Q: The target is a bacterial DUF3791 domain-containing protein: MNPSEIQQALAFAAMCVDATAKVEGCSRREMYRRLRDVGLIHGLTSQLDPLHTQSMEYVVEDLLKALHRLESSIN

The starting binder is an antibody Fv, numbered sequentially along each chain: VH: QVQLVQSGAEVKKPGSSVKVSCKASGGIFRNSRISWVRQAPGQGLEWMGSISSFDGSTNYAQKFQGRVTITADESTSTAYMELSSLRSEDTAVYYCARELSSSLDHWGQGTLVTVSS VL: DIQMTQSPSSVSASVGDRVTITCRASQGILTYLNWYQQKPGKAPKLLIYAADSLQSGVPSRFSGSGSGTDFTLTISSLQPEDFATYYCQQYNGLYTFGQGTKVEIK

Modelled complex:
């Protein structure tokens, strides 16, 4: 990825972290760690095209469903 | 096994406080949130608040703001809920539950708190 | 705060019946809604998360649907172990439960 694409990917990931944290009522730092620990941060930065065609609401809903499933599997 | 074990039943007088503990076993406490939910006899579920084991941040239901204090001790994997200025209407079973993505997927056995003169 | 209203408050049904319970939010909550089952003397058990996602270990006869303000829990063929009280719960950092729906034997 060129520098502009990298910056767009990081901005999108930051928006997803912020939006999911608001739904969950937790800090952005807590949400980032949760998403990172189950590998979902990488998906946000490397697969923007499929996620970009959906509304942020649907991305956040799908992300939180995946987070629930993945966190459940490690407990 | 993942388990939440709560402290025993309590009988309290109006105006006093109660502190209920919730000990988590296994890895359930680390990087999780703990909620407190109460249920008066014959009544529905009422969420009181939650605490993050990650950074100690709390959320409280507006009804309980100012009367409830939720704390956690990572070294003992234990969360606490303290409710002050007790009234007879506070007679209920108090549950702790682990939050996973805003879902309460593991629950303690409940603690009956009876408030009577 | 977001109010959650369940209907009906109770339902009498027989084994094998299809049972439908509804939950209405006082404002839009997208799909941020969970369903719980509670039997007398027991802690609640999570059934459905995110409106329609089945929790691990929950039988497939349970399903959830809806978005926005109107949500439904369906039991496609009621079993003896399903007689219980059911609660919906919304989330947005602060949580609110519905008042509950009791499913009882006819």
């Amino acid at each position: 990825m060129n520098p502009s694409e990298i910056q767009q990917a990081l901005a999108f990931a930051a928006m997803c972290v912020d939006a999911t944290a608001k739904v969950e009522g937790c800090s952005r730092r807590e949400m980032y760690r949760r998403l990172r620990d189950v590998g979902l941060i990488h998906g946000l930065t490397s697969q923007l095209d499929p996620l970009h065609t959906q509304s942020m609401e649907y991305v956040v809903e799908d992300l939180l469903k995946a987070l629930h499933r993945l966190e459940s599997s490690i407990n | 096994q993942v388990q939440l074990v709560q402290s025993g039943a309590e009988v309290k007088k109006p105006g006093s406080s109660v502190k209920v503990s919730c000990k988590a076993s296994g890895g359930i406490f680390r990087n999780s949130r703990i909620s407190w939910v109460r249920q008066a006899p014959g009544q529905g579920l009422e969420w009181m608040g939650s605490i993050s084991s990650f950074d100690g941040s709390t959320n409280y239901a507006q009804k309980f703001q100012g009367r409830v204090t939720i704390t956690a001790d990572e070294s003992t994997s234990t969360a606490y809920m303290e409710l002050s200025s007790l009234r007879s209407e506070d007679t209920a079973v108090y549950y702790c539950a682990r939050e996973l993505s805003s879902s309460l997927d593991h629950w303690g056995q409940g603690t009956l708190v009876t408030v009577s003169s | 705060d977001i109010q959650m209203t369940q209907s009906p408050s109770s339902v009498s049904a027989s084994v094998g019946d299809r049972v439908t319970i509804t939950c209405r939010a006082s404002q839009g909550i997208l799909t941020y809604l969970n369903w719980y089952q509670q039997k007398p003397g027991k802690a609640p058990k999570l059934l459905i998360y995110a409106a329609d996602s089945l929790q691990s270990g929950v039988p497939s006869r349970f399903s959830g649907s809806g978005s926005g303000t109107d949500f439904t829990l369906t039991i496609s063929s009621l079993q003896p172990e399903d007689f219980a009280t059911y609660y919906c719960q919304q989330y947005n950092g602060l949580y609110t439960f519905g008042q509950g729906t009791k499913v009882e034997i006819k």

How does it sit?

A: Every structure and outcome here is computed rather than measured. Heavy CDR-H1 and CDR-H2 meet the target's G25–S27 loop and the helix bearing E30, which forms a salt bridge with heavy R33. CDR-H3 reaches target E24, H68, E71 and S72. The light chain covers V23 and a helical face including E61, K65 and H68.

Q: What does light Y95M do? This CDR-L3 tyrosine only grazes target E24.

A: Predicted binding is stronger, making this the running best. Methionine has no lasting target contact, but heavy S101 trades a hydrogen bond to the H68 backbone for bonds to target R34 and E71, and heavy R30 no longer sits near the target's like-charged R33. The benefit may come from the interface resettling.

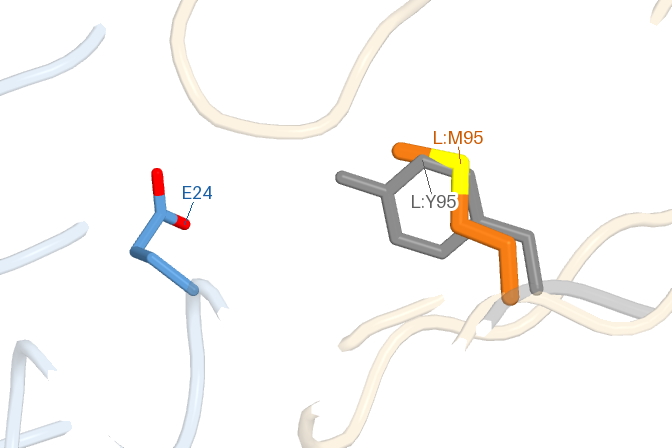
Light Y95M beside target E24, with the old side chain gray, the new one orange and target residues blue. Here and below, any dashes link polar atoms that lie close in one sampled model; a bond that most other predictions lack is treated as absent in the text.

Q: And heavy L100Y, where a CDR-H3 leucine rests against target E71 and S72?

A: Predicted binding is much weaker, and the variant cannot be placed reliably. The long, rigid ring probably fits this helix surface less well than leucine.

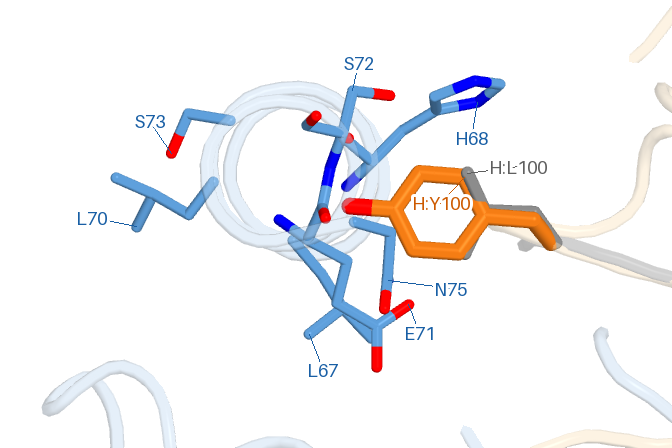
Heavy L100Y overlaid on the earlier pose, near target H68, E71 and S72.

Q: Heavy S52 in CDR-H2 hydrogen-bonds to target E30. What about S52Y?

A: The prediction is for far weaker binding, with no dependable pose. Tyrosine keeps a hydroxyl but holds it much farther out, likely overshooting E30 and crowding the site.

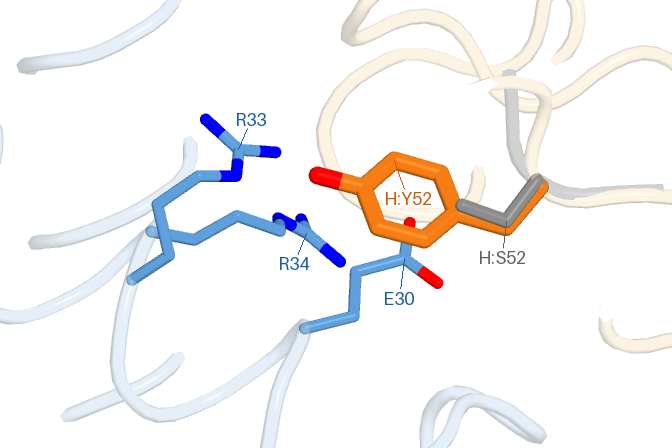
Heavy S52Y overlaid on the earlier pose, near target E30, R33 and R34.

Q: Light G93 in CDR-L3 makes backbone hydrogen bonds with target K22 and V23. How does G93D fare?

A: Predicted binding is weaker. Both bonds disappear, and heavy R33 loses its packing against target C26 and E30; gains elsewhere, including a light D52 salt bridge to K65, do not compensate. Glycine may allow a close approach that aspartate obstructs.

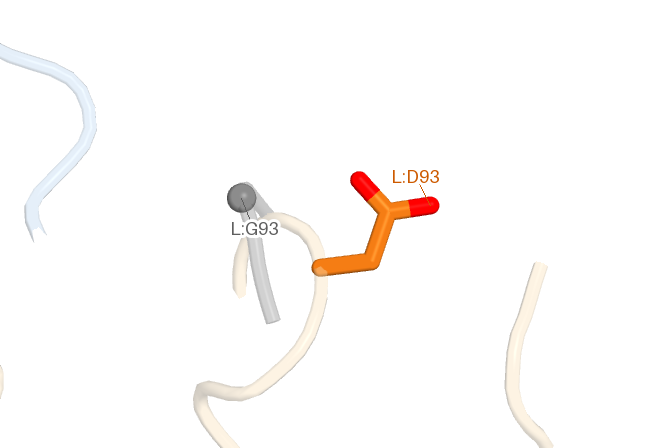
Light G93D, with the old binder overlaid on the new pose and no target residue near enough to draw.

Q: Next come heavy R33L, F54L, S101D and S103T. R33 pairs with target E30, and F54 lies against target R29, E30 and R33. S101 bonds to R34 and E71, while S103 brushes H68.

A: Together they give much weaker predicted binding and no trustworthy pose. Losing the salt bridge, shrinking the aromatic contact or putting an acid near E71 could each hurt, but none is isolated.

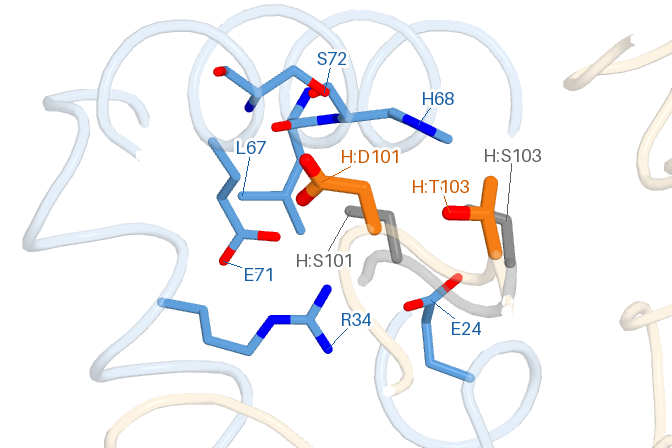
Heavy S101D and S103T overlaid on the earlier pose, near target E24, R34, H68 and E71.

Q: What of heavy R33Y and N59I with light L30I and Y32F? Besides R33's salt bridge, N59 bonds to the target's G25 backbone, L30 touches E61, and Y32 contacts V23, E61 and L64.

A: Predicted binding is far weaker here, with the placement uncertain. The heavy replacements remove a charge partner and a hydrogen-bonding amide, plausible costs that cannot be separated from the light replacements.

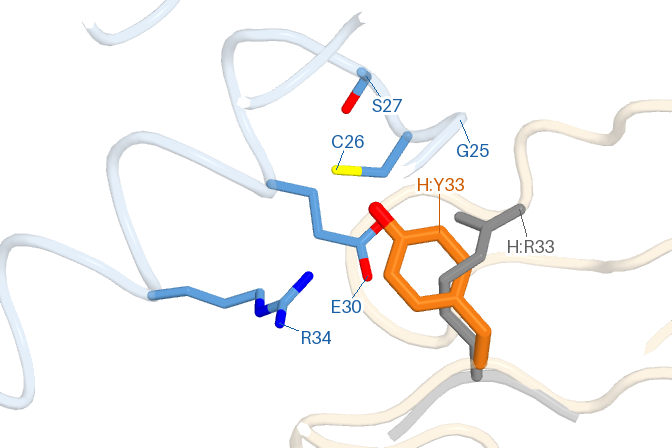
Heavy R33Y overlaid on the earlier pose, near target G25, C26, E30 and R34.

Q: Light T31 in CDR-L1 touches target E61 and bonds to it through backbone and side chain. What happens with T31S?

A: This variant has stronger predicted binding and becomes the running best. Serine keeps both hydrogen bonds and gives up the packing. Shedding the methyl may let the hydroxyl meet the carboxylate more comfortably.

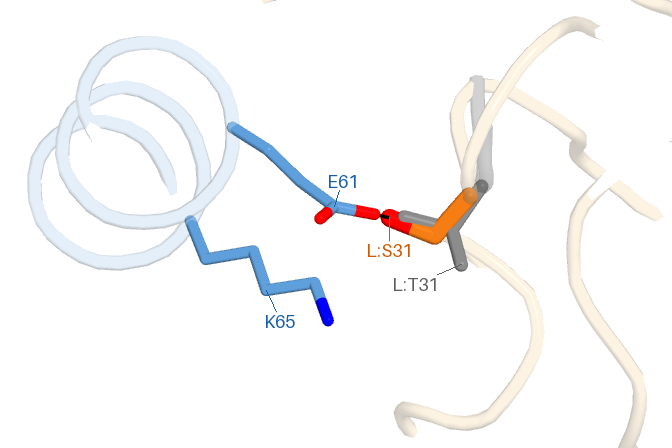
Light T31S beside target E61 and K65.

Q: Heavy S102 in CDR-H3 sits against target E24 and hydrogen-bonds to it. And S102Y?

A: Much weaker binding is predicted, without a reliable pose. A serine this close to its partner probably occupies a space too tight for a ring.

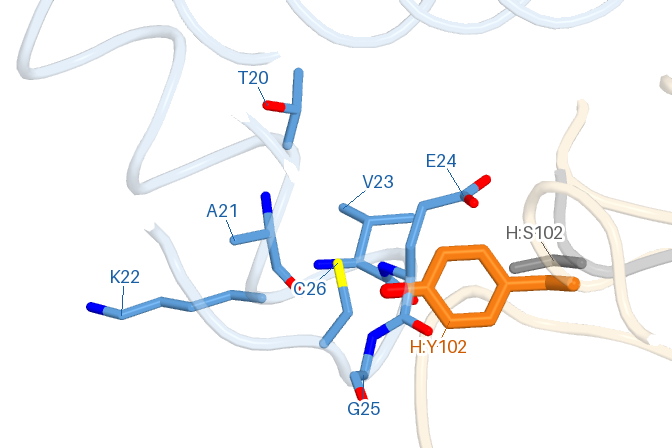
Heavy S102Y overlaid on the earlier pose, near target V23, E24 and G25.

Q: Heavy D55 in CDR-H2 bonds to target S27 but lies near the like-charged E30. What does D55P do?

A: Predicted binding becomes far weaker, and no convincing placement emerges. Proline removes the repulsion, but it cannot make that side-chain bond and may distort the loop.

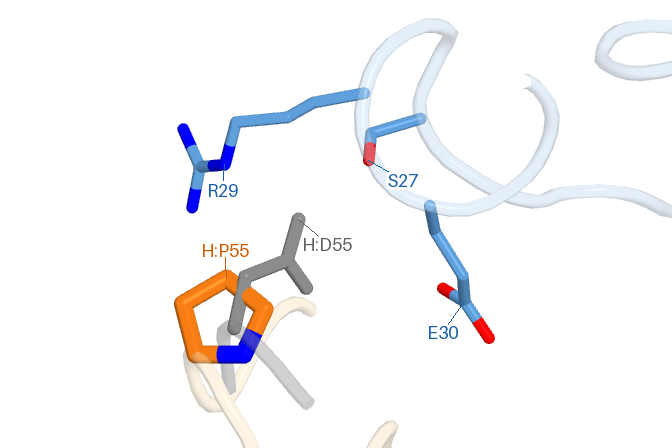
Heavy D55P overlaid on the earlier pose, near target S27, R29 and E30.

Q: Consider heavy I28T, G56D, S57T and L104F. S57 skims target E30, and the others have no persistent target contact.

A: The set gives stronger predicted binding and is carried forward as the running best. T28 just reaches target N75, T57 grazes S27, and D56 and F104 make no lasting contact. Elsewhere, heavy S102 gains a backbone bond to E24, light G93 one to K22, and light D52 a salt bridge to K65. The loops may be better positioned, though no single replacement can take the credit.

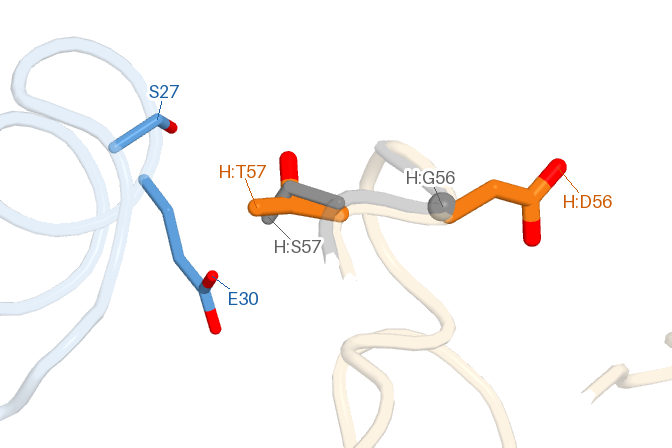
Heavy S57T and G56D near target S27 and E30.

Q: How about heavy S53V, at a CDR-H2 position with no regular target contact?

A: Predicted binding is about the same, so the running best keeps serine. Valine also stays clear of the target. Light Q55 gains a bond to H68 while light G93 loses its bond to K22, perhaps an even trade.

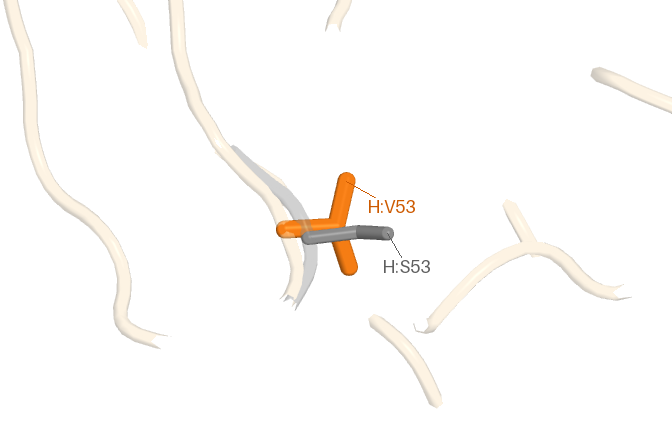
Heavy S53V, with no target residue near enough to draw.

Q: Now take heavy F54G and S103N with light Y32F and G93S. F54 covers target R29, E30 and R33, and S103 brushes H68. Y32 meets V23, E61 and L64, and G93 bonds to the K22 and V23 backbone.

A: The combination has much weaker predicted binding and no settled pose. Removing the F54 ring or adding a side chain at light 93 could be responsible. Y32F again appears only in company, so its own effect is unknown.

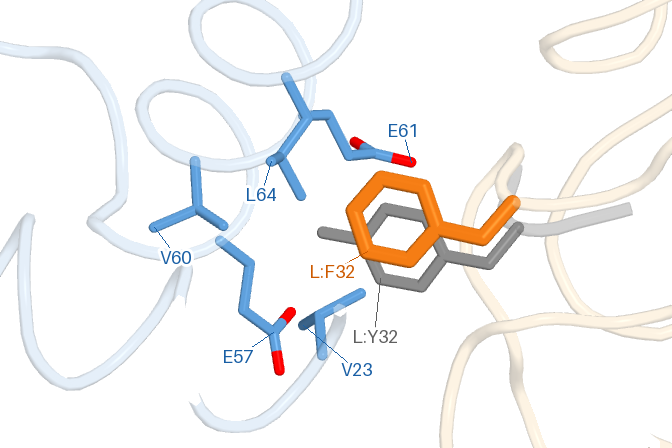
Light Y32F overlaid on the earlier pose, near target V23, E61 and L64.

Q: Heavy L100 lies against target E71 and S72, with a backbone bond to H68. What about L100G?

A: Predicted binding is far weaker. Glycine holds none of those contacts. Together with the tyrosine result, this suggests the site needs a hydrophobic side chain of roughly leucine's size and shape.

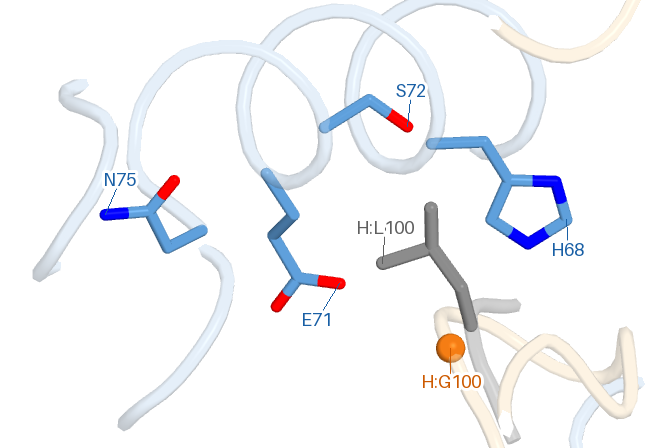
Heavy L100G near target H68, E71 and S72.

Q: What follows from heavy S52F with light Y49R, A50M and Y91F? S52 bonds to target E30, framework Y49 touches H68, A50 touches K65, and Y91 touches V23.

A: The variant is predicted to bind much more weakly, and its pose is unresolved. A ring at heavy 52 echoes S52Y, and arginine brings positive charge near target K65, but the blame cannot be assigned.

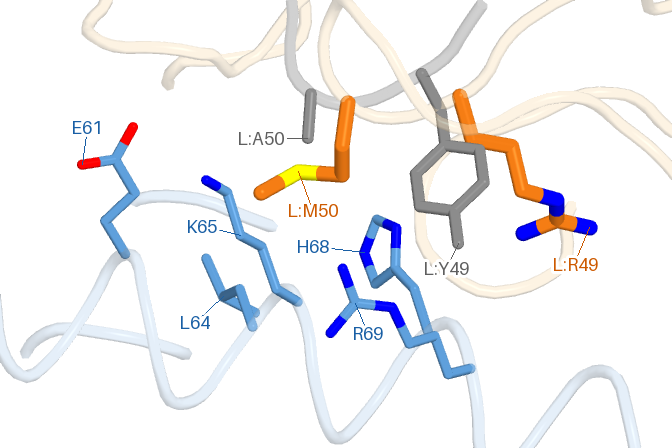
Light A50M and Y49R near target L64, K65 and H68.

Q: Light D52 in CDR-L2 forms a salt bridge with target K65. And D52W?

A: Far weaker binding is predicted, with no credible placement. Tryptophan cannot supply the negative charge, and its bulk may add to the cost.

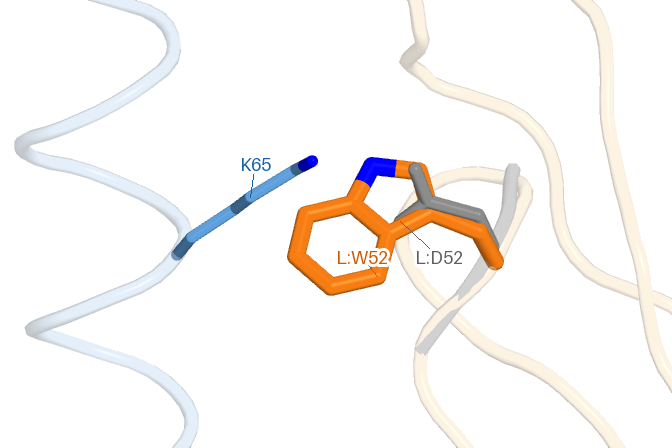
Light D52W overlaid on the earlier pose, near target K65.

Q: Which design comes out best overall?

A: The one with light Y95M and T31S plus heavy I28T, G56D, S57T and L104F. Its predicted binding is much stronger than the starting design's, though the modelled interface is only moderately certain.

Its sequence is: VH: QVQLVQSGAEVKKPGSSVKVSCKASGGTFRNSRISWVRQAPGQGLEWMGSISSFDDTTNYAQKFQGRVTITADESTSTAYMELSSLRSEDTAVYYCARELSSSFDHWGQGTLVTVSS VL: DIQMTQSPSSVSASVGDRVTITCRASQGILSYLNWYQQKPGKAPKLLIYAADSLQSGVPSRFSGSGSGTDFTLTISSLQPEDFATYYCQQYNGLMTFGQGTKVEIK

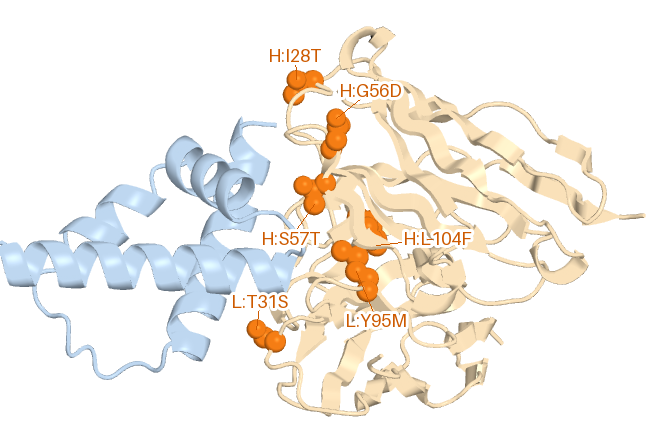
The final complex, with the target pale blue, the binder pale orange and side chains that differ from the start as orange spheres.

Q: What does this target want from a binder?

A: The predictions favor small hydroxyl side chains facing its glutamates: heavy S52 at E30, heavy S102 at E24 and light S31 at E61. They also favor leucine at heavy 100 against E71 and S72, glycine at light 93 beside the K22–V23 backbone, and aspartates at light 52 for K65 and heavy 55 for S27.

Heavy R33's salt bridge and the aromatic contacts of heavy F54 and light Y32 look worth keeping, though they change only in groups. The predictions argue against large rings in place of the serines at heavy 52 and 102 or the aspartate at light 52, proline at heavy 55, and glycine or tyrosine at heavy 100. They favor modest changes that preserve the central contacts, mostly at the edge of the interface or outside it.